# Mutating a nanobody against a SKP1 component POZ domain-containing protein

The target is a SKP1 component POZ domain-containing protein from the melanogaster group.

Target sequence: MVRFETRDGRTISVNLALLEKSLVIREMCRVGQVPEDEDFVLPLHGIHSNVLLKILLWAEYHEKHEEPAWVDSKDPLPAEEIELQISDWDKEFLRVEIDSICKIMEGCNYLDIPWLYKLCAQKLVFLSSREPETQFSGYVEKIPRFQDHFIEQIQKE

Starting nanobody, numbered sequentially along the chain: DVQLVESGGGLVQPGGSLRLSCAYSGSTFSINYMDWYRQAPGKERELVAGIIVFRVLEADSTNYADSVKGRFTISRDSAKNTVYLQMNSLKPEDTAVYYCNANVETRYGNIDYWGQGTQVTVSS

Predicted complex (target, then binder):
Amino acid sequence: MVRFETRDGRTISVNLALLEKSLVIREMCRVGQVPEDEDFVLPLHGIHSNVLLKILLWAEYHEKHEEPAWVDSKDPLPAEEIELQISDWDKEFLRVEIDSICKIMEGCNYLDIPWLYKLCAQKLVFLSSREPETQFSGYVEKIPRFQDHFIEQIQKE
Amino acid sequence: DVQLVESGGGLVQPGGSLRLSCAYSGSTFSINYMDWYRQAPGKERELVAGIIVFRVLEADSTNYADSVKGRFTISRDSAKNTVYLQMNSLKPEDTAVYYCNANVETRYGNIDYWGQGTQVTVSS
């Protein structure tokens, strides 16, 4: 169990097995920066507690699941082929408002969770092709810049 | 929708104890965490204690304001759908209206629900 302090100042005790998909957390564990001391609190000030809890829900479902090969591939699959490989559970998990998807994606960038990050990105690409242009054009303008936004957010944290 | 009902407030002497209760009902499986806030006259509402009731976590995680650590204990009885705030060693500075809050995850984001509040007065 490790205690994390989120951006909103809340302390959350988490079993590290739930964060095995996070490359940042795995690296911290590998180099001994995450003691299992009950008094230790790891600051995660780049992520709000609401977003961390959503990510932990996803991570619990996939705890025993292997990351699909397409996540690490340098040859991107067509969106339709990727969509066929996304589980019904993941589709339901991301059946939320676009702002919520962006927040999850931002948290995954902070924690370096490539699988969920790319699921969010795939969902946003899918939505950009289906939304009414005037309403979604504001979101689309944000989507090409969300990588830059996430990088800026991480550098501030 | 979540409904919250506070109880257990009252008048108590310094050094005394009170236990506040917050009964919750409705769509409660979507609750991420529940908090107690307080607001004294002329002051802003402040967080007192919080409990994360998220089912993925092996144990409930609790948080306290520095001013109440060691004196107040937040706890949950899931069988009764109730969150408690045990307040010991009460001081006049603890006098306030205490509010229960629940943070609920929805497809439209997270929504906070509030109770009506219960008065706690610590006076000789």
């Amino acid at each position: 169990m490790v205690r994390f302090e989120t951006r909103d100042g809340r302390t959350i005790s988490v079993n590290l097995a739930l964060l095995e998909k996070s490359l940042v957390i795995r690296e911290m564990c590998r180099v001994g920066q995450v003691p299992e001391d009950e008094d230790f609190v790891l600051p995660l000030h780049g992520i709000h507690s609401n977003v961390l809890l959503k990510i932990l829900l996803w991570a619990e479902y996939h705890e025993k699941h292997e990351e699909p090969a397409w996540v690490d591939s340098k040859d991107p699959l067509p969106a339709e082929e990727i969509e066929l490989q996304i589980s019904d559970w993941d589709k339901e998990f991301l059946r939320v408002e676009i702002d919520s998807i962006c927040k999850i994606m931002e948290g995954c960038n902070y924690l370096d969770i490539p699988w969920l990050y790319k699921l969010c990105a795939q969902k946003l690409v899918f939505l950009s092709s289906r939304e009414p242009e005037t309403q979604f054009s504001g979101y689309v303008e944000k989507i090409p810049r969300f990588q830059d936004h996430f990088i800026e957010q991480i550098q501030k944290e | 929708d979540v409904q919250l009902v506070e109880s257990g407030g009252g008048l108590v002497q310094p050094g005394g104890s009170l236990r506040l209760s917050c009964a919750y009902s409705g769509s409660t499986f979507s609750i991420n965490y529940m908090d107690w806030y307080r607001q004294a006259p002329g002051k802003e509402r402040e967080l007192v204690a919080g409990i994360i009731v998220f089912r993925v976590l092996e144990a409930d995680s609790t948080n306290y304001a520095d001013s109440v650590k060691g004196r107040f204990t937040i706890s949950r009885d899931s069988a009764k759908n109730t969150v408690y705030l045990q307040m010991n060693s009460l001081k006049p500075e603890d006098t306030a209206v205490y509010y229960c809050n629940a943070n609920v995850e929805t497809r439209y984001g997270n929504i906070d629900y509030w109770g009506q509040g219960t008065q706690v007065t610590v006076s000789s």

None of these binders has been made or assayed, so all structures and effects on binding are predictions.

## Design 1: arginine 55 to methionine

Mutating arginine 55 to methionine in the binder's CDR2 loop leaves predicted affinity about the same. Arg55 only grazes target Leu57, and methionine finds no lasting partner, so there seems to be little at stake. Binder Arg107 gains a contact with target Arg95, without evident benefit. The starting nanobody remains the incumbent, the design on which the next mutation is made.

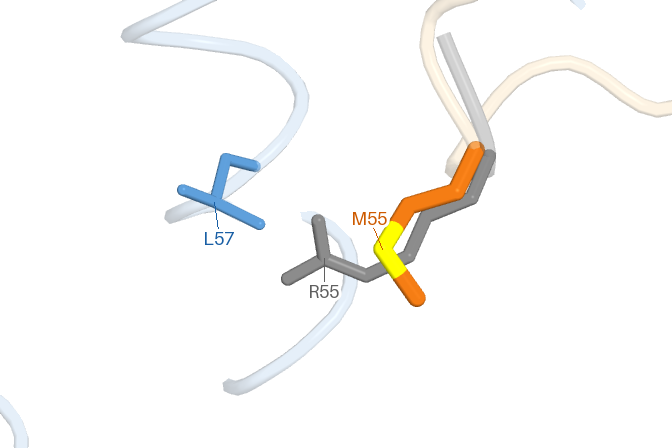
Arginine 55 to methionine near target Leu57, with the old side chain in gray, the new one in orange and the target in blue. The close-ups each come from a single predicted structure, whose polar contacts are dashed; the text counts only contacts that most of the models share.

## Design 2: isoleucine 52 to leucine

Computed binding holds about level when CDR2 isoleucine 52 becomes leucine. Both side chains rest against target Arg10, Ile12 and Leu53. They share a size and a nonpolar character, and the site appears indifferent to their different branching. The incumbent keeps Ile52.

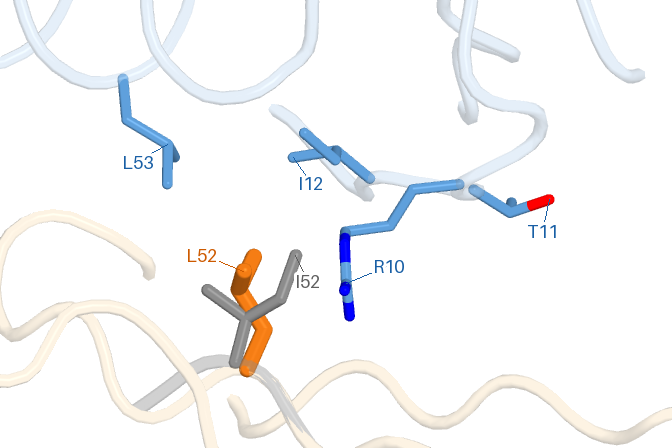
Isoleucine 52 to leucine, with target Arg10, Thr11, Ile12 and Leu53.

## Design 3: asparagine 32 to leucine

In CDR1, asparagine 32 to leucine is predicted to strengthen binding. Asn32 meets Leu53 on a target helix, while Leu32 reaches Asn50 as well. Binder Leu57 also comes into contact with target Leu53. A nonpolar side chain probably covers this hydrophobic spot better than an amide does, and the design becomes the incumbent.

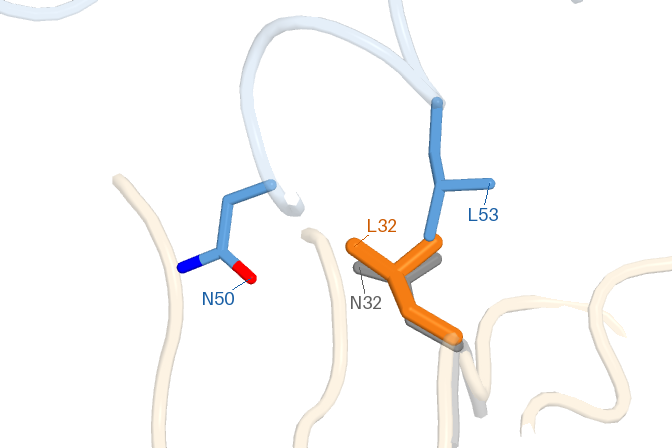
Asparagine 32 to leucine, beside target Asn50 and Leu53.

## Design 4: arginine 55 to methionine

Made now alongside Leu32, arginine 55 to methionine is inferior by the score. As before, a glancing contact with target Leu57 disappears, which does not explain why the outcome differs from design 1. A mutation's effect evidently can depend on the sequence around it. Arg55 stays.

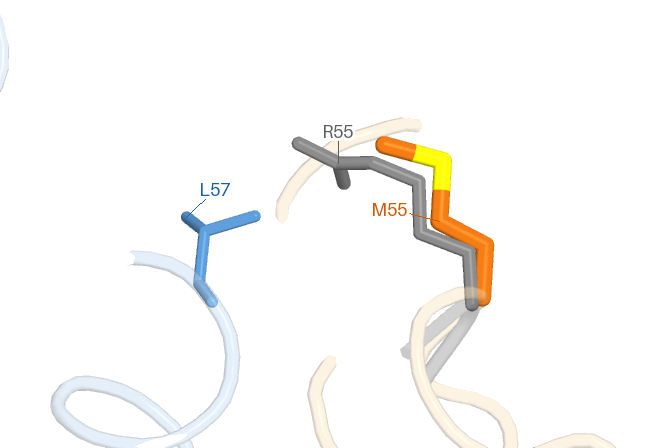
Arginine 55 to methionine, shown with target Leu57.

## Design 5: leucine 32 to phenylalanine

Changing leucine 32 to phenylalanine makes little difference to predicted affinity. The ring retains target Asn50 and Leu53 and extends to Lys54. Meanwhile, target Leu53 gains binder Tyr33 as a neighbor but loses binder Leu57. These shifts may cancel out, and the incumbent keeps Leu32.

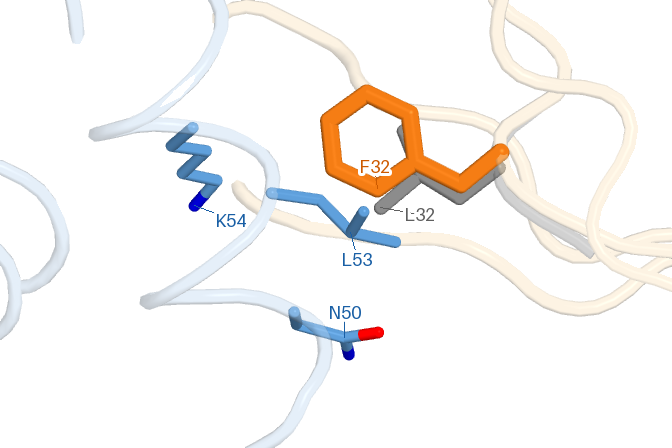
Leucine 32 to phenylalanine, with target Asn50, Leu53 and Lys54.

## Design 6: phenylalanine 54 to aspartate

With phenylalanine 54 mutated to aspartate in CDR2, computed binding goes down sharply. The ring lies across target Leu53 and Leu57, whereas aspartate holds no steady contact, and binder Tyr33 no longer nestles against target Asn50. A short, charged group is probably a poor cover for two leucines, since burying it costs hydration and offers it no partner. Phe54 is retained.

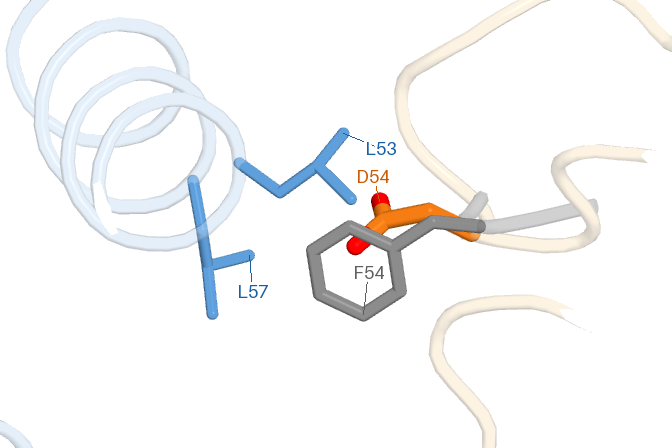
Phenylalanine 54 to aspartate, beside target Leu53 and Leu57.

## Design 7: glutamate 105 to aspartate

Shortening glutamate 105 to aspartate in CDR3 is predicted to stabilize the complex. Either acid touches target Lys54 and forms a salt bridge with it, so the contacts alone do not explain the gain. One possibility is that the shorter side chain gives up less freedom on pairing. Asp105 joins Leu32 in the new incumbent.

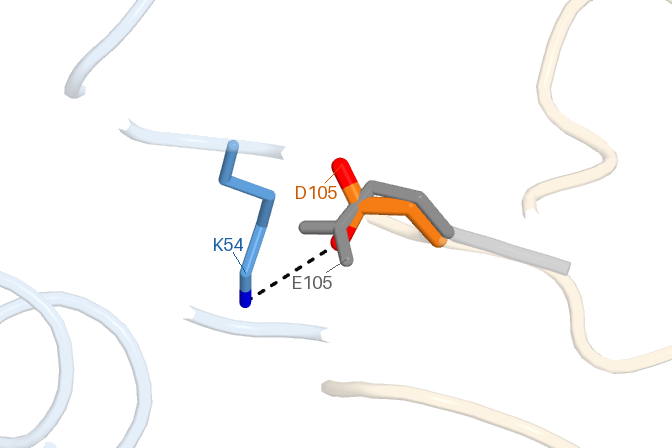
Glutamate 105 to aspartate, next to target Lys54.

## Design 8: glycine 109 to glutamate

Predicted affinity decreases steeply when glycine 109 in CDR3 becomes glutamate. Glycine brushes target Glu97 and Ser100, but glutamate settles against neither, although binder Tyr108 gains contact with Glu97. The new acid may be repelled by Glu97, or the loop may need glycine's small size and flexible backbone. The mutation is dropped.

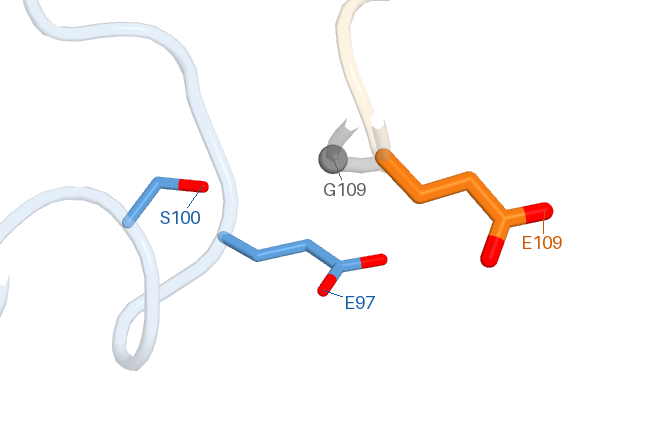
Glycine 109 to glutamate, with target Glu97 and Ser100.

## Design 9: valine 56 to tyrosine

The CDR2 mutation valine 56 to tyrosine is predicted to weaken binding. Both residues contact target Leu56 and Glu60, and the losses appear next door. Binder Leu57 parts from target Ile12 and Leu53, and binder Glu58 loses its hydrogen bond to target Asn15. The bulky ring seems to displace the adjoining stretch of loop, so Val56 stays.

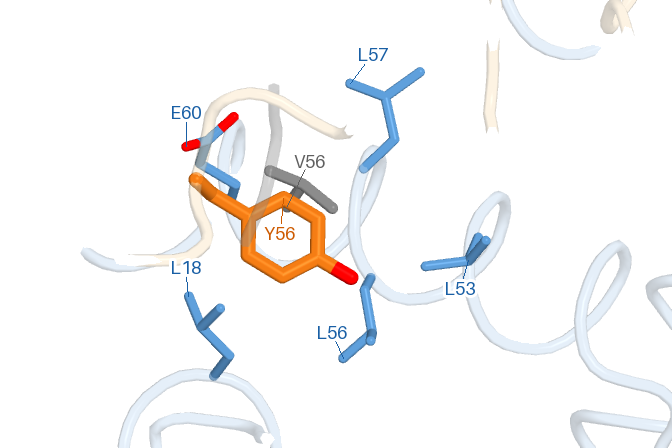
Valine 56 to tyrosine, among target Leu18, Leu53, Leu56, Leu57 and Glu60.

## Design 10: leucine 32 to glycine

On mutating leucine 32 to glycine, computed binding goes down. The position loses its hold on target Asn50 and Leu53, and binder Leu57 also leaves Leu53. A new salt bridge from binder Arg55 to target Glu60 apparently cannot compensate. Together with designs 3 and 5, this suggests that the site favors a sizeable nonpolar side chain. The incumbent stands.

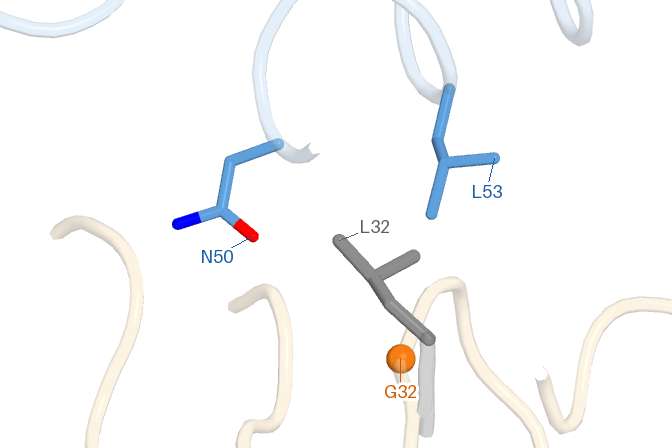
Leucine 32 to glycine, near target Asn50 and Leu53.

## Design 11: aspartate 105 to asparagine

Converting aspartate 105 to asparagine is predicted to destabilize the complex. The amide still touches target Lys54 but cannot form the salt bridge, and the design falls behind even though binder Arg55 pairs with target Glu60. Because aspartate and asparagine are so alike in shape, the comparison points to the negative charge as the useful feature. Asp105 is kept.

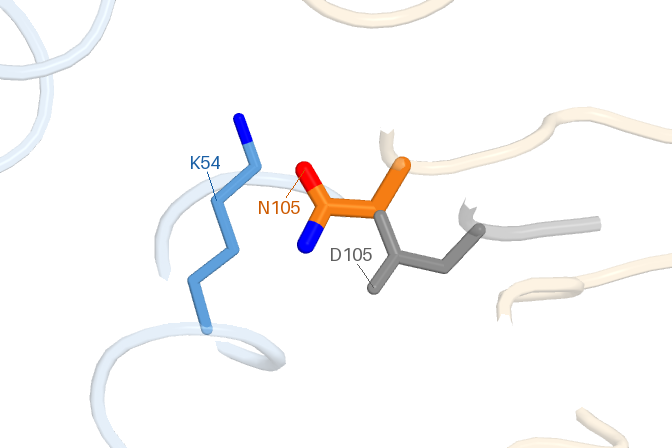
Aspartate 105 to asparagine, beside target Lys54.

## Design 12: asparagine 110 to serine

Asparagine 110 to serine, in CDR3, is roughly even with the incumbent by the score. Either small polar residue sits against target Asn50. The backbone of binder Gly109 gains a hydrogen bond to target Ser100, but such a bond need not bring a net benefit, as it often replaces one to water. Asn110 remains.

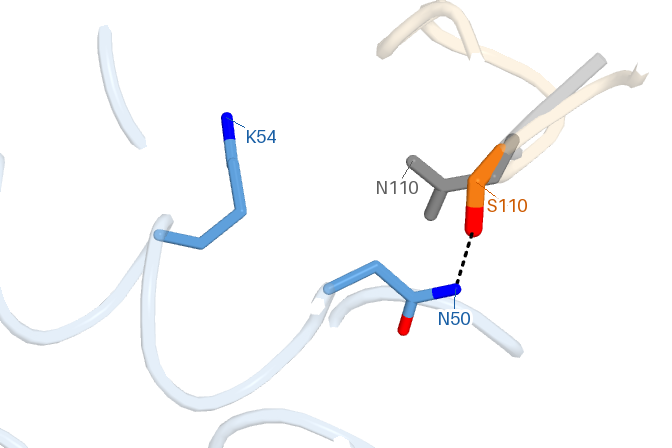
Asparagine 110 to serine, with target Asn50 and Lys54.

## Design 13: glutamate 58 to isoleucine

When CDR2 glutamate 58 changes to isoleucine, predicted affinity decreases. Glu58 accepts a hydrogen bond from Asn15 in a target loop. Isoleucine's side chain has no polar atoms to do the same and finds no stable contact in exchange, which probably accounts for the decline. The incumbent is unchanged.

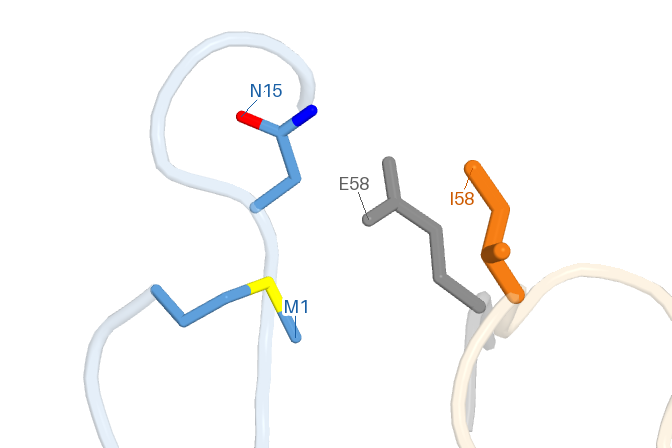
Glutamate 58 to isoleucine, near target Met1 and Asn15.

## Design 14: isoleucine 52 to asparagine

Mutating isoleucine 52 to asparagine increases predicted affinity. Isoleucine leans on target Arg10, Ile12 and Leu53. Asparagine lets go of Ile12 and Leu53, stays against Arg10, and hydrogen bonds to both Arg10 and the backbone of target Thr11. In addition, binder Tyr33 reaches target Leu53, and binder Ser61 fits against target Ser13.

Leucine preserves the old chemistry at this position and changes little, whereas an amide appears to satisfy polar groups along the target strand. The new incumbent carries Leu32, Asn52 and Asp105.

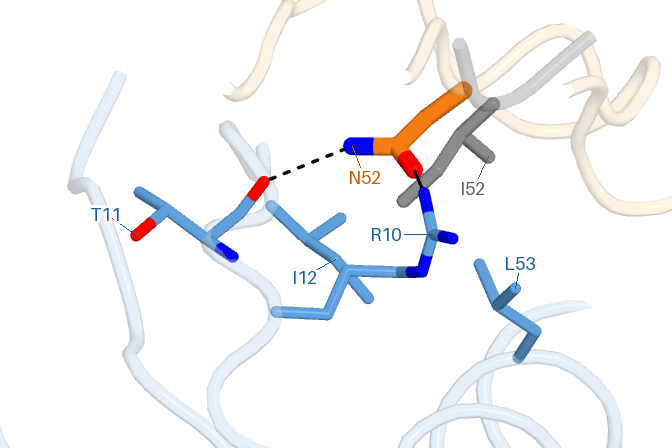
Isoleucine 52 to asparagine, with target Arg10, Thr11, Ile12 and Leu53.

## Design 15: phenylalanine 54 to tryptophan

Enlarging phenylalanine 54 to tryptophan leaves computed binding essentially unchanged. Tryptophan covers the same target Leu53 and Leu57 and adds a hydrogen bond to the Leu53 backbone, while binder Arg55 loses touch with target Leu57. Set against the aspartate result, this suggests that covering the leucines matters most and that either ring suffices. Phe54 carries forward.

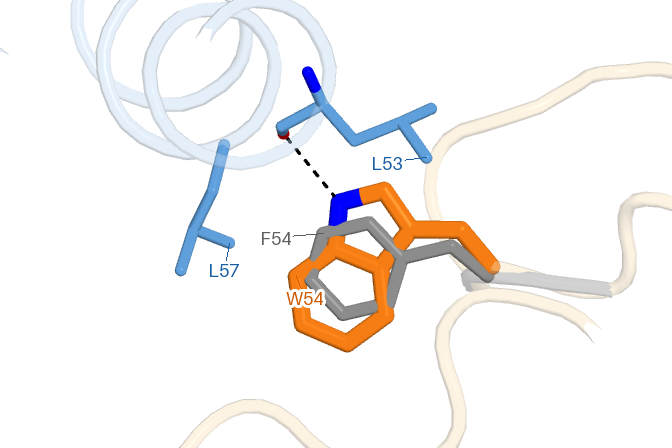
Phenylalanine 54 to tryptophan, beside target Leu53 and Leu57.

## Design 16: aspartate 35 to glutamate

Lengthening aspartate 35 to glutamate in CDR1 gives a design that is far inferior by the score. Asp35 forms a salt bridge with target Arg10. The variant cannot be placed reliably on the target, so its contacts are unknown. Since the charge is conserved, the pairing may depend on a precise reach. The incumbent retains Asp35.

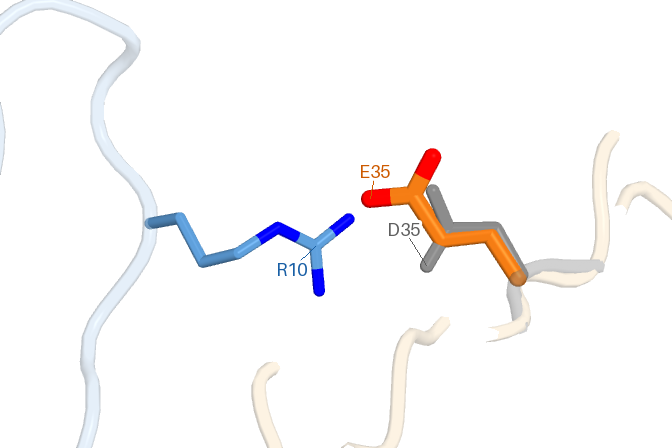
Aspartate 35 to glutamate near target Arg10, with the variant overlaid on the earlier design's pose.

## Design 17: leucine 57 to tyrosine

In the binder's CDR2, leucine 57 to tyrosine is predicted to weaken binding greatly. The leucine bridges Ile12 on a target strand and Leu53 on a target helix. Tyrosine may be too large or too polar for that space, but the modelled complex is too uncertain to show what it does. The mutation is set aside.

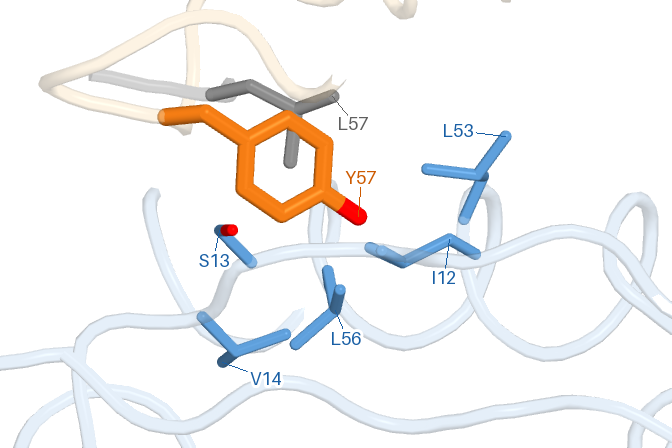
Binder leucine 57 to tyrosine, among target Ile12, Ser13, Val14, Leu53 and Leu56.

## Design 18: arginine 55 to lysine

Predicted affinity hardly moves when arginine 55 becomes lysine. In this incumbent the arginine rests against target Leu57, which lysine only skims, and binder Ser61 loses its close fit against target Ser13. Neither loss seems to count for much when a long, positive side chain is preserved. The incumbent keeps Arg55.

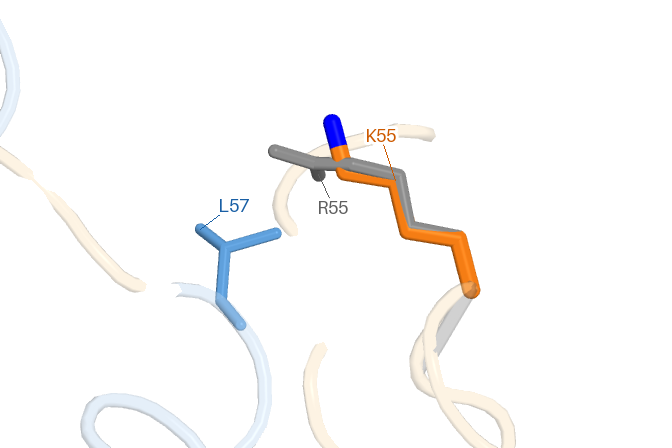
Arginine 55 to lysine, next to target Leu57.

## The resulting nanobody

The best overall is design 14, which combines asparagine 32 to leucine, isoleucine 52 to asparagine and glutamate 105 to aspartate. It is far superior to the starting nanobody by the score, and its interface is predicted with confidence.

Final sequence: DVQLVESGGGLVQPGGSLRLSCAYSGSTFSILYMDWYRQAPGKERELVAGINVFRVLEADSTNYADSVKGRFTISRDSAKNTVYLQMNSLKPEDTAVYYCNANVDTRYGNIDYWGQGTQVTVSS

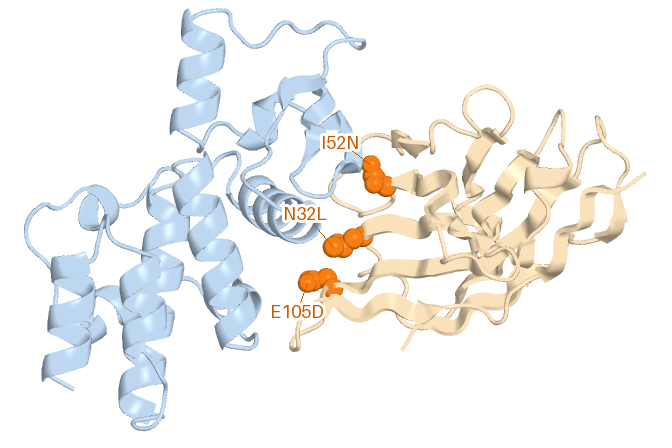
The whole final complex, with the target in pale blue, the binder in pale orange and the side chains that differ from the start as orange spheres.

## What this target wants from a binder

The predictions favor nonpolar cover for the target helix bearing Leu53, Leu56 and Leu57. On the binder, that means leucine or phenylalanine at 32, phenylalanine or tryptophan at 54, valine at 56, and a leucine at 57 that also reaches target Ile12.

Along the target strand from Arg10 to Ser13, they favor well-placed polar groups. Binder Asp35 pairs with Arg10, Asn52 hydrogen bonds to Arg10 and the Thr11 backbone, and the unmutated framework residues Ser61 and Asn63 also bond to the strand's backbone. Elsewhere, target Lys54 is best served by an acid at binder position 105, preferably aspartate, and target Asn15 by a hydrogen bond partner such as binder Glu58. The binder tolerates lysine at 55 and serine at 110.

The predictions disfavor removing the binder's side chain at 32, neutralizing 105, or placing tyrosine at 56 or isoleucine at 58, and methionine at 55 is neutral at best. The largest computed losses come from aspartate at 54, tyrosine at 57, and glutamate at 35 or 109. At both salt bridges the shorter acid does better, suggesting that side chain length needs matching as carefully as charge.